This site posed the problem of pairing closely spaced opposite charges while covering the hydrophobic side chains and exposed backbone beside them. The target was a bacterial GIY-YIG domain-containing protein, and the binder an antibody Fv. All structures and binding effects described here were computed, and none was measured.

Target sequence: MYYVYILKCANGKPYTGCTENLEERLERHNKGYVPATENRHPVGLVTHIVFSDKYKAFEFEKYLKSGSGRAFLNKHLI

Starting design: VH: EVQLVESGGGLVQPGGSLRLSCAASGFSIYDVFMHWVRQAPGKGLEWVARILPVLGTPRYADSVKGRFTISADTSKNTAYLQMNSLRAEDTAVYYCSRDFNSGGEDKPVWGQGTLVTVSS VL: DIQMTQSPSSLSASVGDRVTITCRASQDIDSYLAWYQQKPGKAPKLLIYSKGRLSSGVPSRFSGSRSGTDFTLTISSLQPEDFATYYCQQDKSPRRTFGQGTKVEIK

The two are predicted to dock like this:
Amino acid sequence: MYYVYILKCANGKPYTGCTENLEERLERHNKGYVPATENRHPVGLVTHIVFSDKYKAFEFEKYLKSGSGRAFLNKHLI
Amino acid sequence: EVQLVESGGGLVQPGGSLRLSCAASGFSIYDVFMHWVRQAPGKGLEWVARILPVLGTPRYADSVKGRFTISADTSKNTAYLQMNSLRAEDTAVYYCSRDFNSGGEDKPVWGQGTLVTVSS
Amino acid sequence: DIQMTQSPSSLSASVGDRVTITCRASQDIDSYLAWYQQKPGKAPKLLIYSKGRLSSGVPSRFSGSRSGTDFTLTISSLQPEDFATYYCQQDKSPRRTFGQGTKVEIK
């Protein structure tokens, strides 16, 4: 299974990631081992979306990082 | 103030069951790792179990696997340890602990412990 | 499981002594090792965590180091309040393990 997940971060901007192992990835965020969120704590999990197809998960993450995807994320996911 | 308070310990006969509670305050357990760690009288620390409540992904030490169940109720902000088929070697103080959070800025928090005695 | 072999099991030292406690992992755990201090009747207290980082409020006389799978806790100048039992813990694996503990007694 492939997870697209969204964290609420201290800088007011959401963080979007994609992983095969959400438990391990969240542990690394919580411990400060993920560079992209290292200076953006506290972080909190807002939403995670599960895909069976890894390419659909990657494309959805890419979409959420786009201008239109960010609008969708802000309106519906957070 | 961040706090963990364990309860539910006591005296129980071998083969019996007991449910421990860990009530959290000052933070939400939803997306943090919660642990149980035990210490037999005069002995060292032994990790027992952990859970990430949002995913419900429990992990267990081999010594308790199949007998103990860790769970969480996020609406009550409480973690639990259901202990079945208890043995004398399960006699210990049981600590609840929250792992690192907030990128390592929030250090582990421990409760005061609750004593479980398994004796005839 | 990853076994943590801690030594010595106990030691006696005088105030001001340099004290070292070692912990060896049975396999590579990178730098994911913590050191805890526990006083009688109290819950463990975090001293050192991953990559030898000192927990906030812990005196600078405490330090942690690594050489491969061997880890060392050092107390550079032992104080009366350092009487306690010390545990290493690996947190590389979701299934955590502790060392057996080292009791430090003040002469």

Numbering ran sequentially along each chain, and binder residues are marked VH or VL. Target E23, E27 and K31 lay on a helix, L45 and H48 on a strand, and Y33, E38, H41 and P42 in loops.

The first candidate was VH F100->Y + S102->H, in CDR-H3, where F100 had packed on target K31 and S102 on target P42. With these changes, the modelled binder appeared to bind more tightly, and both were kept. Y100 still covered K31, while H102 lay against target K31, G32, E38 and H41 and hydrogen-bonded to the backbone of N30 and E38. Other backbone bonds to N30 were lost. The larger, polar histidine plausibly filled this loop region better, although neither change was tested alone.

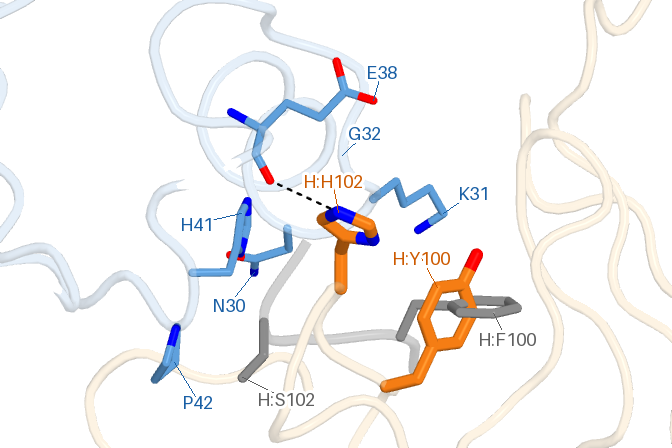
VH S102->H + F100->Y near target N30, K31, E38 and H41, with old side chains gray, new ones orange and target residues blue. Here and below, any dashes link polar atoms that lie close in one sampled model; a bond that most other predictions lack is treated as absent in the text.

In VH V54->T + Y100->M, the valine had rested on target L45 and the tyrosine on target K31. Recognition was predicted to deteriorate sharply, and no reliable complex emerged. A hydroxyl beside leucine or the loss of a ring over lysine could have been responsible.

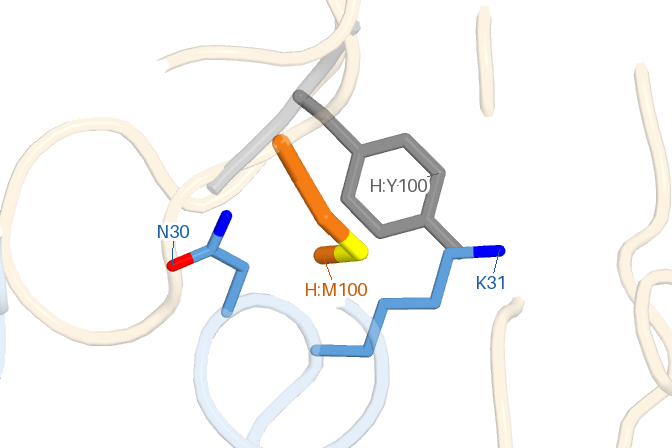
VH Y100->M with target N30 and K31.

VL D91->E lengthened a CDR-L3 side chain that formed a salt bridge with target K31. Applied to the best design so far, it was computed to be about neutral and was not kept. Glutamate preserved the bridge and added hydrogen bonds with target R28 and Y33, but VH H102 and VL S31 lost contacts, perhaps offsetting the gain.

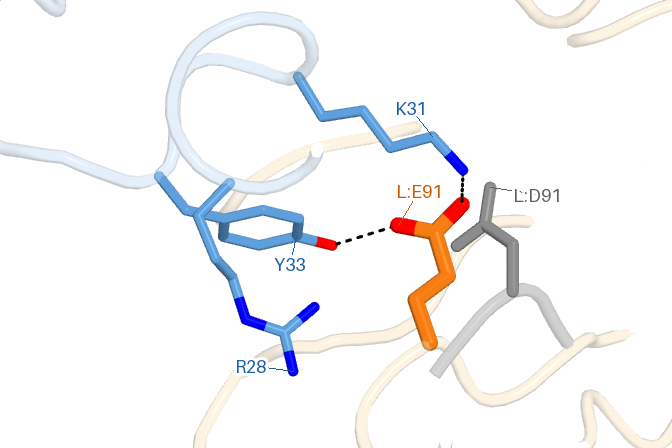
VL D91->E with target R28, K31 and Y33.

VH L55->F + VL S31->Y replaced a leucine lying on target L22 and E23 and a serine whose backbone bonded to target Y33. With both rings introduced, predicted binding was far weaker. No dependable pose was obtained, so crowding remained only a possible explanation.

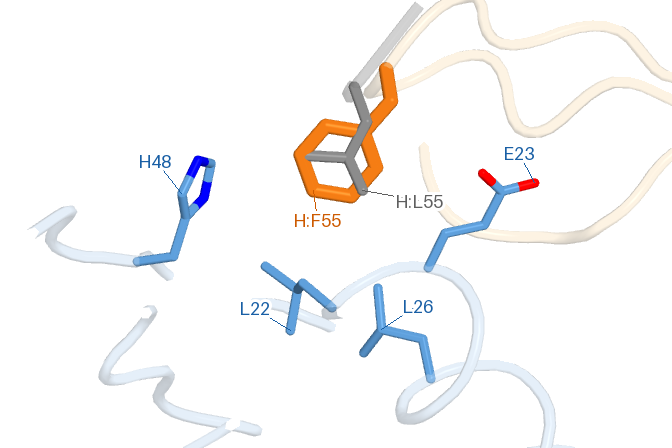
VH L55->F with target L22, E23, L26 and H48.

VH V54->F + VL S31->V altered the residues meeting target L45 and Y33, respectively. Recognition was expected to deteriorate. F54 reached target L26 and H48 as well as L45, and V31 packed on Y33, but hydrogen bonds from VH D31 and VL R53 to the target backbone disappeared. The added hydrophobic contact may not have repaid that loss.

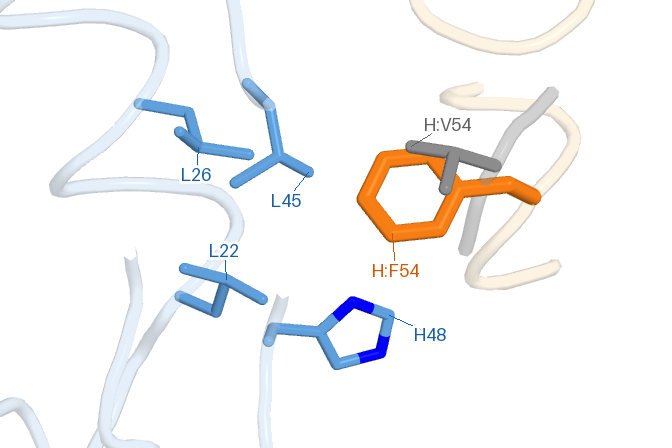
VH V54->F with target L22, L26, L45 and H48.

The next candidate combined VH P58->T + H102->P + K107->P + VL D91->E. Of these, only H102, against the target loop, and D91, paired with target K31, had made steady contact. The set strongly disfavored binding in the prediction. E91 retained the bridge, whereas P102 packed on target N30 and V43 without any of the histidine's hydrogen bonds. Proline lacks a backbone NH and restricts loop shape, making this change a likely, though unisolated, cause.

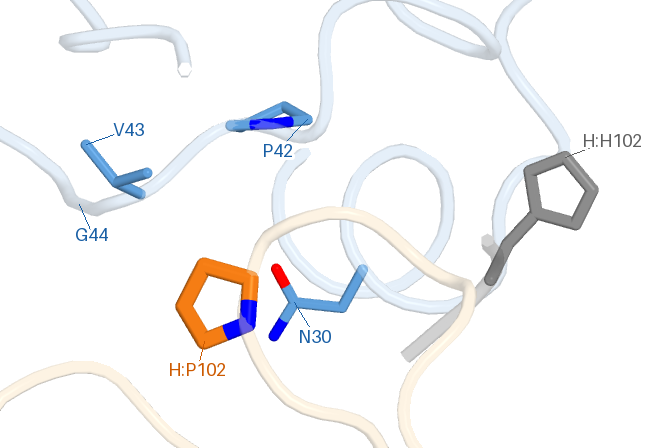
VH H102->P with target N30, P42, V43 and G44, the old binder laid onto the new pose.

VH R50->N + VL Y32->D removed an arginine bridging target E23 and E27 and a tyrosine packed on target K31 and Y33. The binder was predicted to bind far less tightly, and it could not be placed with confidence. Losing the counter-charge to the acidic helix, the aromatic cover, or both probably explained this.

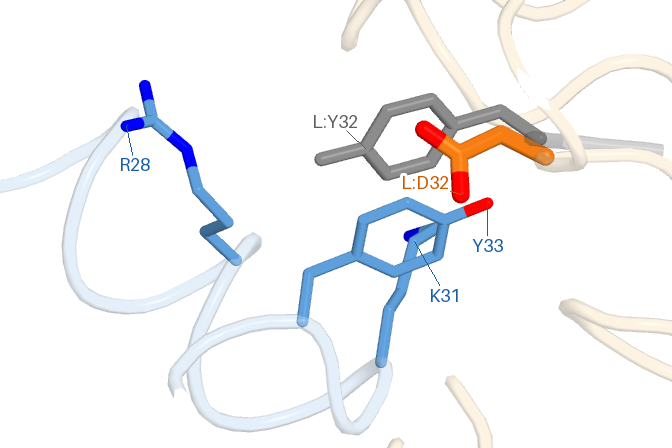
VL Y32->D with target R28, K31 and Y33, the variant laid onto the earlier design's pose.

In VH V32->K + T57->V + N101->I + VL D91->E, V32 had lacked steady contact, T57 had hydrogen-bonded to target E23, N101 had touched target N30 and bonded to H41, and D91 had paired with target K31. Predicted recognition improved, and all four changes were carried forward. V57 and I101 packed on E23 and N30 without the former hydrogen bonds, E91 kept the bridge, and K32 made no steady contact. Nonpolar packing may have suited these positions. E91 alone had been neutral, but individual contributions here were unresolved.

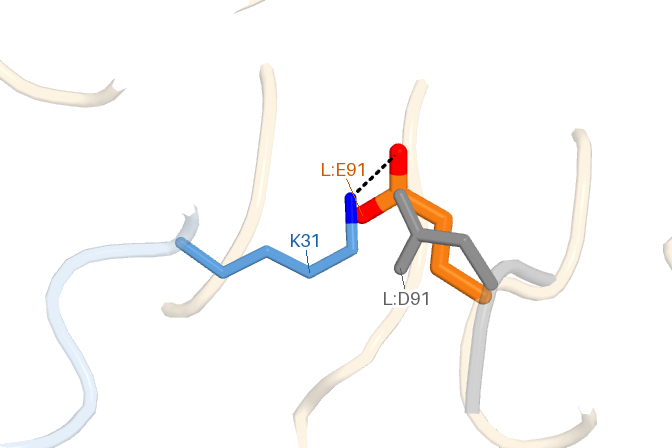
VL D91->E with target K31.

VH D31->E + R59->S changed an aspartate bonded to the backbone of target L45 and an arginine paired with target E23. Applied to the best design so far, the pair disfavored modelled binding. E31 only grazed L45, and S59 had no lasting contact. The extra methylene presumably spoiled the hydrogen-bond geometry, while serine could not replace the charge.

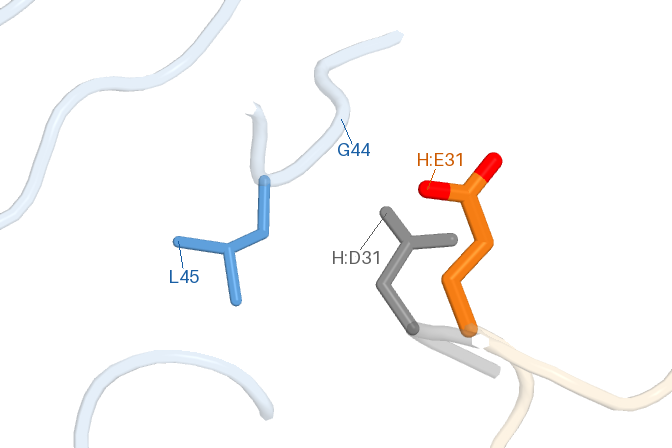
VH D31->E with target G44 and L45.

Before VH F33->I + G103->V, the phenylalanine spanned target E23, L26 and E27, and the glycine lightly touched target H41. With these changes, computed binding was much weaker. I33 reached only E27, and although V103 packed on H41, VH I101 left target N30. Reduced coverage of the helix or a stiffer CDR-H3 may have been costly.

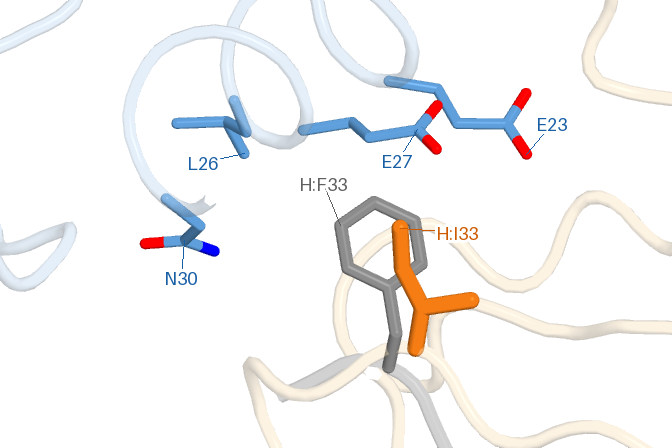
VH F33->I with target E23, L26, E27 and N30.

VH F33->I + R50->T + G103->P + G104->V replaced the same ring, the arginine pairing with target E23 and E27, and both glycines skirting target H41. Recognition was predicted to deteriorate greatly. I33 again touched only E27, T50 formed no salt bridges, and VH H102 lost its bond to target E38. New packing on target H41 and P42 apparently could not compensate.

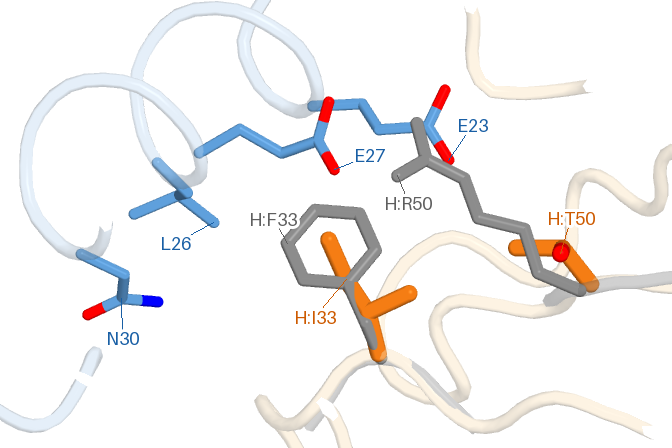
VH F33->I + R50->T with target E23, L26, E27 and N30.

VH L52->R + VL Y49->V exchanged a leucine packed on target E23 and a framework tyrosine at the edge of target K31. The pair was computed to disfavor binding strongly. R52 gained a salt bridge with E23 as VH R59 lost its own, suggesting competition for an already paired carboxylate. V49 made no steady contact, and neighboring VL K51 and R53 lost contacts with target Y33 and G32.

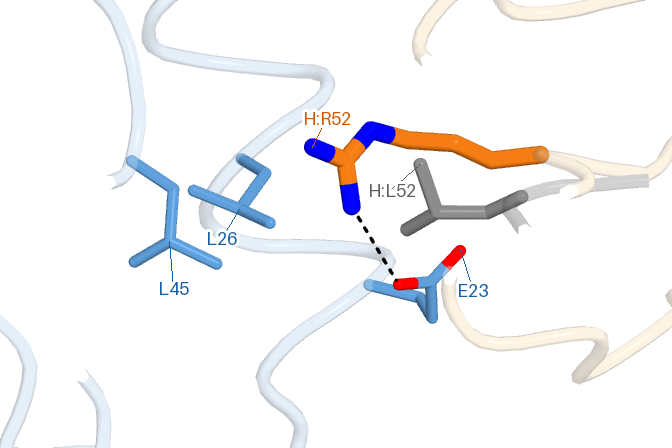
VH L52->R with target E23, L26 and L45.

VL R96->G removed a side chain that bridged to target E27 but also sat near the like charge of target K31. With this change, the modelled binder appeared to bind about as tightly, and the arginine was retained. Glycine made no steady contact, so lost attraction and relieved repulsion may have roughly cancelled.

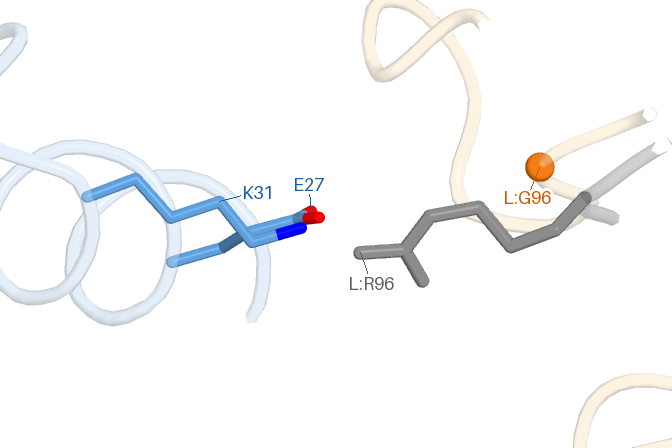
VL R96->G with target E27 and K31.

VH P58->T, now alone, affected a CDR-H2 position without steady target contact. Recognition was predicted to improve, and the change was kept. Threonine likewise stayed clear of the target, so contacts did not explain the gain. Releasing the proline's constraint might have helped neighboring VH V57 and R59 settle against target E23.

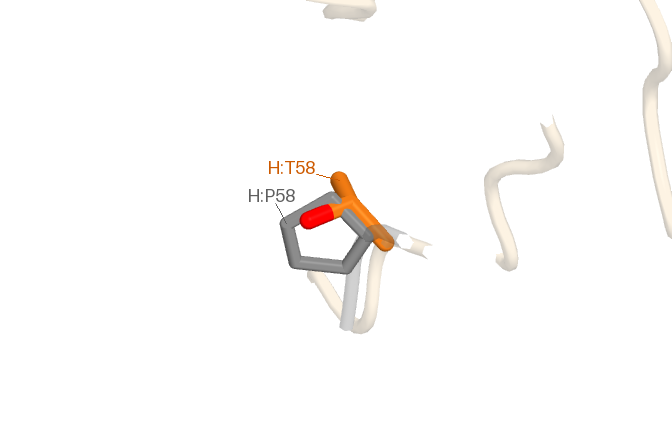
VH P58->T, with no target residue close enough to be drawn.

VH I101->W enlarged the residue packed on target N30. Applied to the best design so far, it strongly disfavored predicted binding. Tryptophan still touched N30, but the contacts of VH D31 with the target L45 backbone, VH F33 with target L26 and VL S31 with target Y33 were lost. The bulky ring probably shifted the surrounding interface.

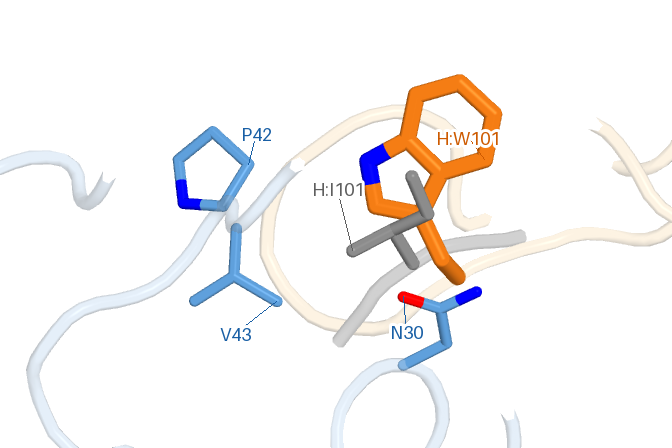
VH I101->W with target N30, P42 and V43.

VH G103->W replaced a glycine whose backbone bonded to target H41. With this change, the binder was expected to bind less tightly. The indole packed on H41 and P42, but that bond vanished, as did the bond from VH D31 to target L45 and the packing of VL Y32 on target K31. As with valine and proline, a side chain here may have disturbed a loop shape that glycine allowed.

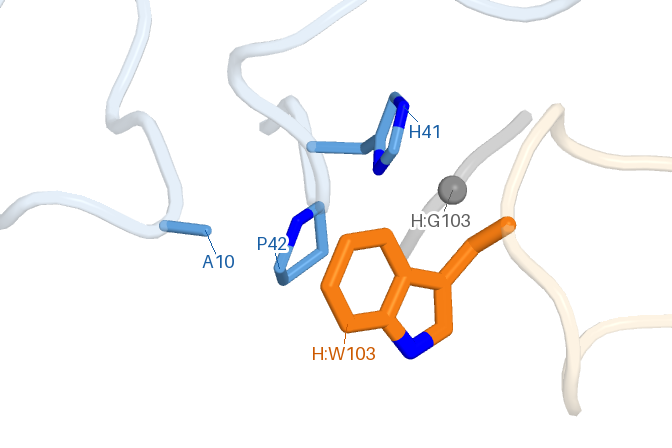
VH G103->W with target A10, H41 and P42.

The best design overall was the candidate that added VH P58->T, which also carried VH V32->K + T57->V + F100->Y + N101->I + S102->H + VL D91->E. It was predicted to bind far better than the start, with a confidently modelled interface.

Final design: VH: EVQLVESGGGLVQPGGSLRLSCAASGFSIYDKFMHWVRQAPGKGLEWVARILPVLGVTRYADSVKGRFTISADTSKNTAYLQMNSLRAEDTAVYYCSRDYIHGGEDKPVWGQGTLVTVSS VL: DIQMTQSPSSLSASVGDRVTITCRASQDIDSYLAWYQQKPGKAPKLLIYSKGRLSSGVPSRFSGSRSGTDFTLTISSLQPEDFATYYCQQEKSPRRTFGQGTKVEIK

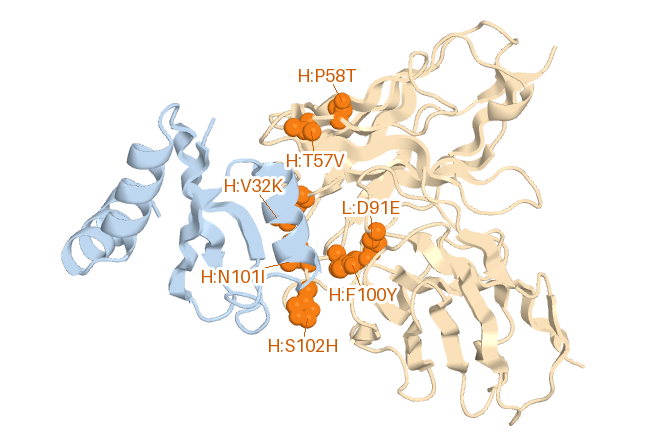
The final complex, with the target pale blue, the binder pale orange and side chains differing from the start as orange spheres.

Taken together, the predictions favored arginines at VH 50 and 59 against target E23 and E27, surrounded by an aromatic VH F33 and aliphatic residues at VH 52, 54, 55 and 57. Target K31 was well served by the rings of VH Y100 and VL Y32 and by either acid at VL 91. Exposed target backbone suited a short aspartate at VH 31 and a histidine at VH 102. Many of these preferences rested on combined changes. Single changes supported threonine over proline at VH 58, isoleucine over tryptophan at VH 101 and glycine over tryptophan at VH 103, and suggested that VL R96 was dispensable. The predictions argued against further arginine near target E23, prolines in CDR-H3, and bulk that gained packing at the expense of backbone hydrogen bonds.